Minibinder variants against a hemerythrin-like domain protein

The target is a hemerythrin-like domain-containing protein from Actinomycetes, possibly one domain of it.

Target sequence: MAWYDEMQAVHGRLRRALELVRDTAHDDDPNPSDPGTDLLVYCRGFCTALTRHHTAEDAVLFPELERRHPNLADVLRRLRQDHGMIAYLVADLEHALDRATDPAASRDAVVRHLDGVGAIMESHFRYEERALGGVLAALDLRAPRRDVLGPL

Starting minibinder, 66 residues: MSRRTRERFRRFRREMRPVINAFFERVYGPKNRDNSPAARRRKLAELQELFIAFLAEFYAREEALD

Folding the sequences together gives this model.
């Protein structure tokens, strides 16, 4: 019960963080002293939070689930493969941020990468919650939430 | 995304902007010009922690409103 609710909460927070980054990229009322700084901070932070979420799942949550439920091995392998694909897309997004020499062209590139990350992330979250919901609802794991599901 | 959500995002960004500006002045400003590979890694780690704290705060506020 608690861990399924916690996963849904972390996923919801990551969805809303992505919305914040998208809104930042499209904000027509930028602070003149730092118009690119907000986007850099929020976008890199989103990438970091998403990466740490999946890293915690791969390192802590999934091994514990597989030990208790060996029949989930194929599901967990697919979820880890999703994490690898998302990590690749996150790296592309961060690379686009690093190449930002023209603010207008940079925003368009960032938005395109955010859309790609967002679509794959959403499909992954829905599958993960559906595939793991029952075992997470019954999971009695005594560990800090941050260690199991990341910082959000 | 709703207009109310966009307004909350804009307000949040305005509130955090002074904190972001102070962070960049402290970490990347004239008083901290070390750009060695080790220093750059430390600065990136500080930036990442700052943003995680911001998302956590943004989220605590949004959940309190619900």
């Amino acid at each position: 019960m608690a861990w399924y609710d916690e996963m849904q909460a972390v996923h919801g927070r990551l969805r809303r963080a992505l919305e914040l980054v998208r809104d930042t990229a499209h904000d027509d009322d930028p602070n003149p002293s730092d118009p690119g700084t907000d986007l850099l901070v929020y976008c890199r932070g989103f990438c970091t939070a998403l990466t740490r979420h999946h890293t915690a799942e791969d390192a802590v949550l999934f091994p514990e689930l597989e030990r208790r439920h060996p029949n989930l091995a194929d599901v967990l392998r697919r979820l880890r493969q999703d994490h690898g694909m998302i990590a690749y897309l996150v790296a592309d997004l961060e690379h686009a941020l690093d190449r930002a020499t023209d603010p207008a062209a940079s925003r368009d590139a960032v938005v395109r990468h955010l859309d790609g990350v967002g679509a794959i992330m959403e499909s992954h979250f829905r599958y993960e919650e559906r595939a793991l919901g029952g075992v997470l609802a019954a999971l009695d794991l005594r560990a800090p939430r941050r260690d199991v599901l990341g910082p959000l | 995304m709703s207009r109310r959500t966009r307004e909350r995002f804009r307000r949040f960004r305005r509130e955090m902007r002074p904190v972001i500006n102070a962070f960049f002045e402290r970490v990347y400003g004239p008083k901290n010009r070390d750009n060695s590979p080790a220093a750059r890694r430390r600065k990136l780690a500080e930036l990442q922690e700052l943003f995680i704290a911001f998302l956590a705060e943004f989220y605590a506020r949004e959940e309190a409103l619900d």

The target's site is mostly helical. It includes acidic D23, D27 and D38, a largely hydrophobic surface around L20, V41, Y42 and F46, and basic R13, R16, R44 and R52. All structures and binding outcomes here are computer predictions, not measurements. Each round makes one substitution in the parent, the best binder so far.

Round 1 makes L55W in the binder's second helix, where leucine rests against target A17 and L152. Against the parent, it computes as negative for binding. Tryptophan keeps both contacts and adds target R16 and L20, so lost contacts do not explain the result; the ring may be too bulky to sit comfortably.

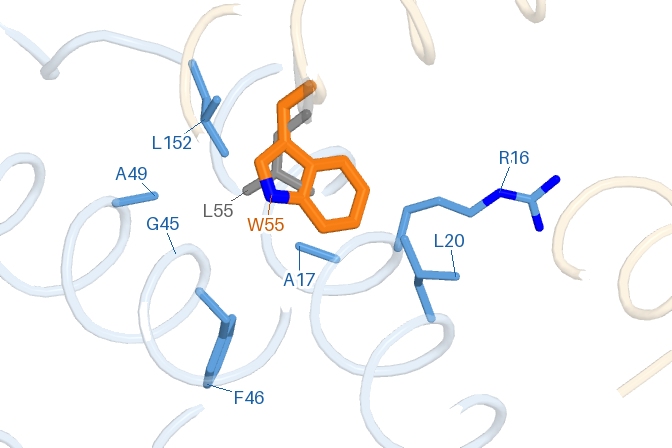
L55W near target R16, A17, L20 and L152, with the old side chain gray, the new one orange and target residues blue. These views use one predicted model apiece and draw its polar contacts as dashes; only those that persist from model to model count as bonds in the text.

Round 2 makes R13E in the first helix. This binder arginine forms salt bridges with target D23 and D27, hydrogen bonds to T24 and lies against Y42. The prediction for R13E with the target is strongly unfavorable. No reliable bound arrangement emerges, plausibly because a negative charge now faces two aspartates.

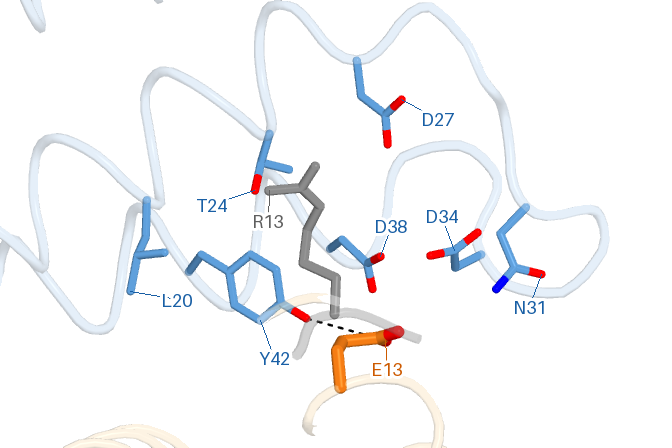
R13E with target T24, D27, D38 and Y42.

Round 3 replaces the same salt-bridging arginine through R13L. Predicted binding after the substitution is greatly reduced. Again the binder cannot be placed with confidence. Since leucine is neutral, losing arginine's polar interactions appears costly even without charge repulsion.

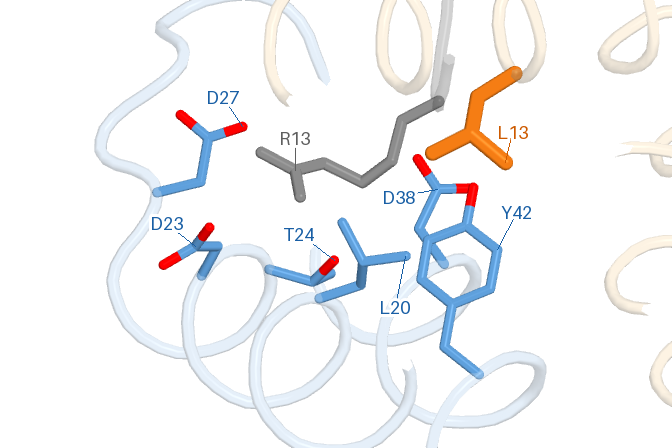
R13L with target D23, T24, D27 and Y42.

Round 4 makes F24M in the first helix, where the ring contacts target T37, L40 and V41. The variant's modelled engagement likely remains steady, and the parent stays. Methionine retains only T37, while binder R17 gains contacts with target D29 and P32. The ring's packing may be dispensable, or offset by these gains.

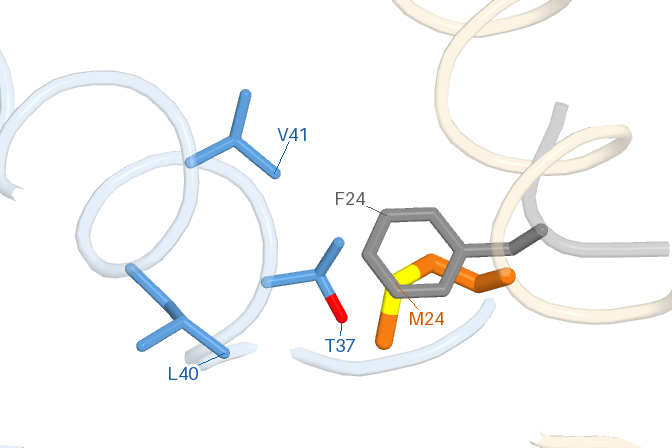
F24M beside target T37, L40 and V41.

Round 5 makes N21H at a first-helix asparagine that just grazes target S33. Applied to the parent, it is predicted to disfavor binding. Histidine finds no lasting partner, and binder R17 and E49 gain salt bridges, so the contacts leave the decline unexplained.

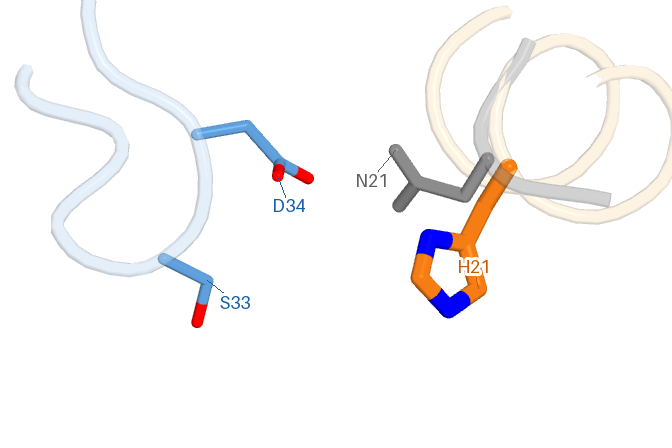
N21H near target S33 and D34.

Round 6 makes R6K in the first helix, where arginine only brushes target D23. The computed outcome, relative to the parent, is a wash. Lysine offers the same charge and the same marginal contact, which probably explains the tie.

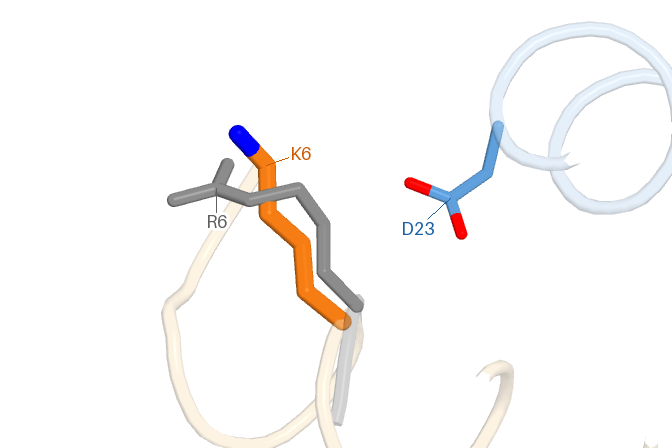
R6K beside target D23.

Round 7 makes Y59L in the second helix. The tyrosine lies against target R13 and R16 and hydrogen bonds to the backbone of that R13. Against the parent, Y59L computes as strongly positive for binding and is carried forward. Leucine touches both arginines without the hydrogen bond. Elsewhere, binder M16 and I52 gain packing, while binder R13, R14 and R17 each give up a contact. A smaller aliphatic side chain may fit the target arginines' hydrocarbon stems better and let the helices settle.

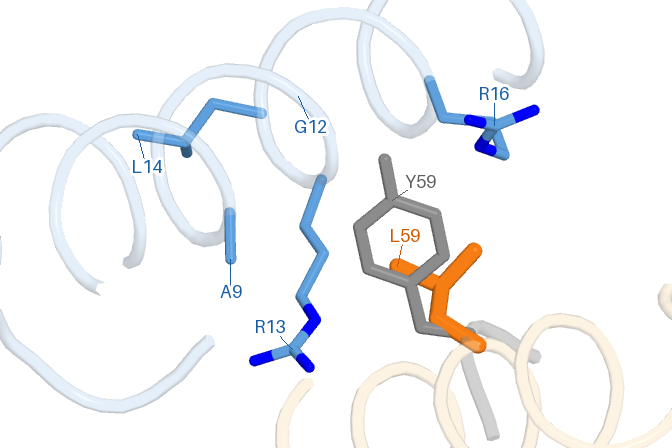
Y59L with target R13, L14 and R16.

Round 8 makes F54L at a second-helix phenylalanine that has no consistent target contact in the Y59L parent. The predicted effect is favorable, and F54L joins the parent. Leucine only skims target V41 and Y42. Binder R10 gains salt bridges to target D27 and D28, while some first-helix packing is lost. The benefit may be indirect, with reduced bulk changing how the binder sits.

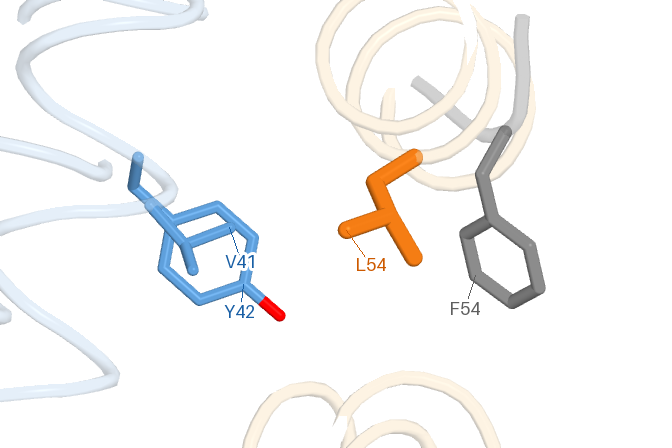
F54L near target V41 and Y42.

Round 9 makes R13N. In this parent, the binder arginine retains its bonds to target D23, T24 and D27 and also touches D38 and Y42. Predicted binding afterward is sharply reduced. Asparagine contacts D38 and hydrogen bonds to Y42, but the salt bridges disappear, as do those from binder R10 and R14 to target D28 and D29. All three replacements suggest that this position needs arginine's reach and positive charge.

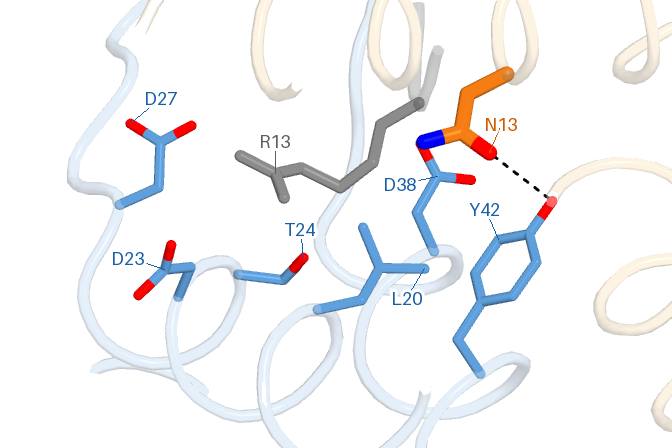
R13N with target D23, D27, D38 and Y42.

Round 10 repeats R6K on the updated parent, whose arginine still sits at the fringe of target D23. Modelled engagement likely holds steady, and arginine stays. Lysine's contact is equally faint, suggesting that either basic residue serves.

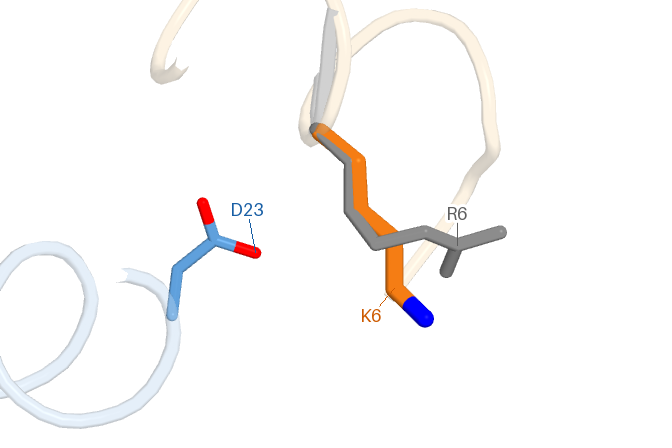
R6K and target D23.

Round 11 makes F51G in the second helix, removing a ring that lies against target V41, R44 and G45. Applied to the parent, it is predicted to favor binding and is kept. Glycine hardly reaches V41 and G45, but binder F9, R17 and F24 gain contacts with target Y42, D29 and T37, respectively. Binder R8 also no longer sits close to the like-charged target R16, though F9 and R10 each lose a contact. Glycine usually destabilizes helices, so relief of crowding may outweigh that cost here.

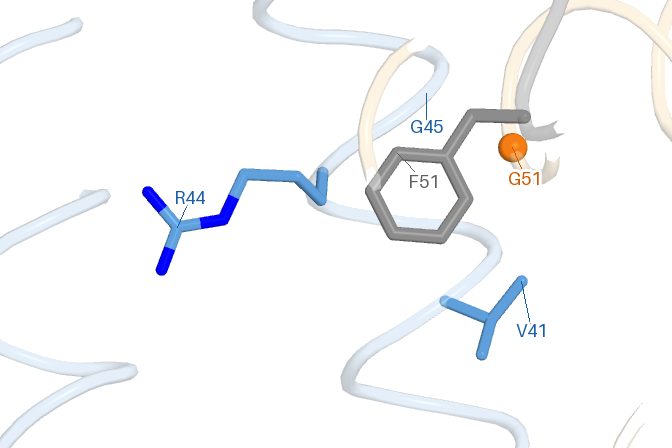
F51G opposite target V41, R44 and G45.

Round 12 makes L44D, where the second-helix leucine leans on target R44. The predicted outcome against the parent is a wash. Despite its complementary charge, aspartate only grazes that arginine and forms no salt bridge. Binder R17 trades target D29 for D34, and binder R13 loses its bridge to D23, so gains and losses may cancel.

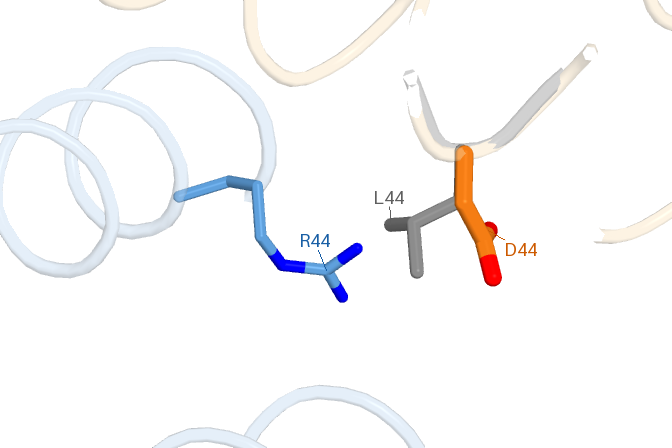
L44D beside target R44.

Round 13 makes L55I at a leucine now surrounded by target A17, L20, Y42, G45 and F46. It computes as flat for binding, and leucine stays. Isoleucine exchanges L20 for L152 and keeps the rest. Together with the tryptophan result on the starting design, this suggests a preference for medium-sized aliphatic residues.

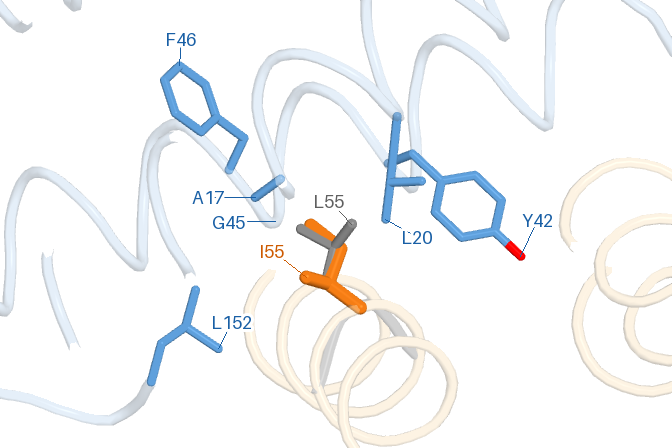
L55I among target A17, L20, Y42, G45, F46 and L152.

Round 14 makes F24D, replacing the ring that covers target T37, L40 and V41. The prediction is essentially no effect. Aspartate has no stable target contact, while binder I20 picks up T37 and binder R10 bridges to target D23. Other residues may compensate for the lost packing.

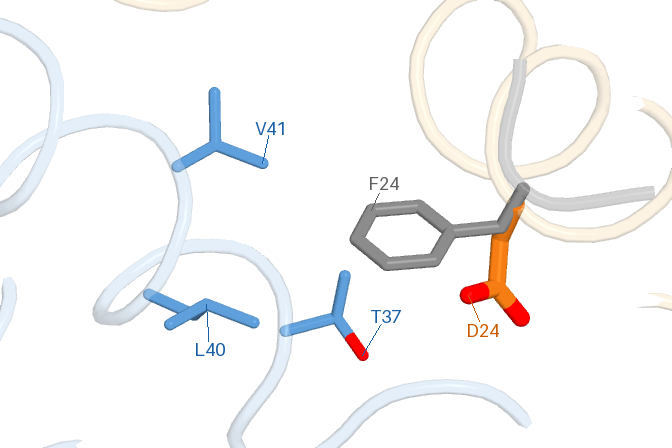
F24D near target T37, L40 and V41.

Round 15 tries F24M on the current parent, with the same phenylalanine contacts at stake. Predicted binding is, tentatively, unchanged. Methionine again touches only target T37, supporting the inference that this position contributes little.

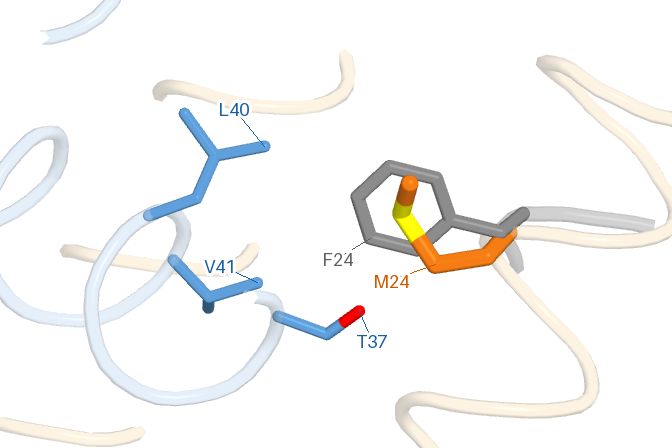
F24M with target T37, L40 and V41.

Round 16 makes N21D, where asparagine lightly touches target S33. The variant's modelled engagement likely stays level, and the parent is retained. Aspartate keeps that slight contact. Its close resemblance to asparagine in shape may explain why it is tolerated where histidine, in an earlier parent, is not.

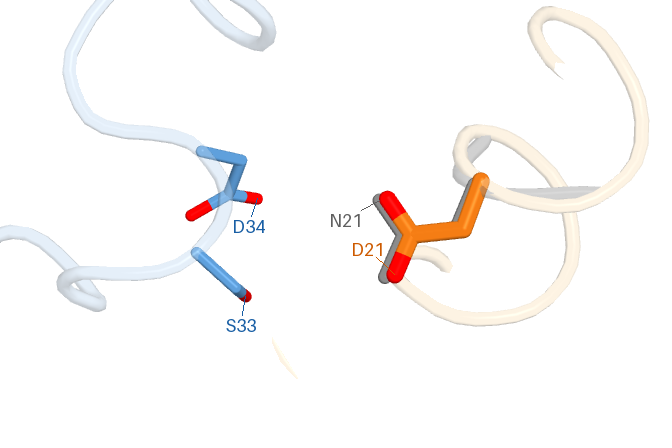
N21D near target S33 and D34.

The best design overall is F51G/F54L/Y59L. It is predicted to bind far better than the start, and its interface is modelled with confidence.

Final sequence: MSRRTRERFRRFRREMRPVINAFFERVYGPKNRDNSPAARRRKLAELQELGIALLAEFLAREEALD

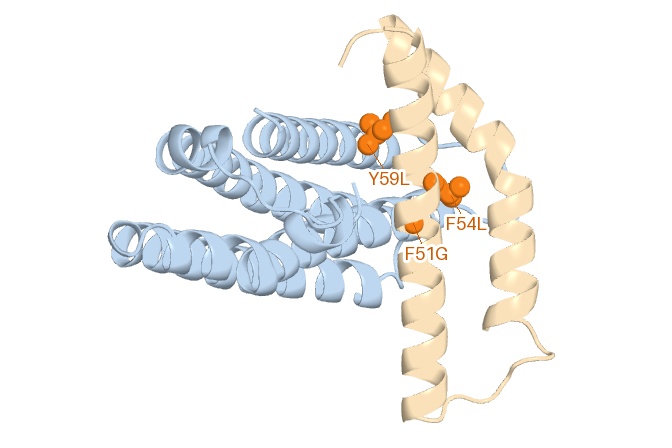
The final complex, with the target pale blue, the binder pale orange and F51G/F54L/Y59L marked by orange spheres.

The predictions favor a binder that meets the target's acidic patch with first-helix arginines. Binder R13 is the clearest requirement, bridging target D23, D27 and D38 in the final model; glutamate, leucine and asparagine should be avoided there. Binder R10 and R17 add salt bridges, and F9, F12, I20, L47 and I52 supply hydrophobic packing, though none of these is tested by substitution.

On the second helix, the predictions favor less bulk: glycine at binder position 51 opposite target V41 and G45, leucine at 54 against Y42, leucine or isoleucine at 55 against A17 and F46, and above all leucine at 59 against target R13 and R16. The aromatic residue compared at each of these positions fares worse. Binder positions 6, 24 and 44 tolerate the replacements tried, while position 21 accepts asparagine or aspartate but disfavors histidine.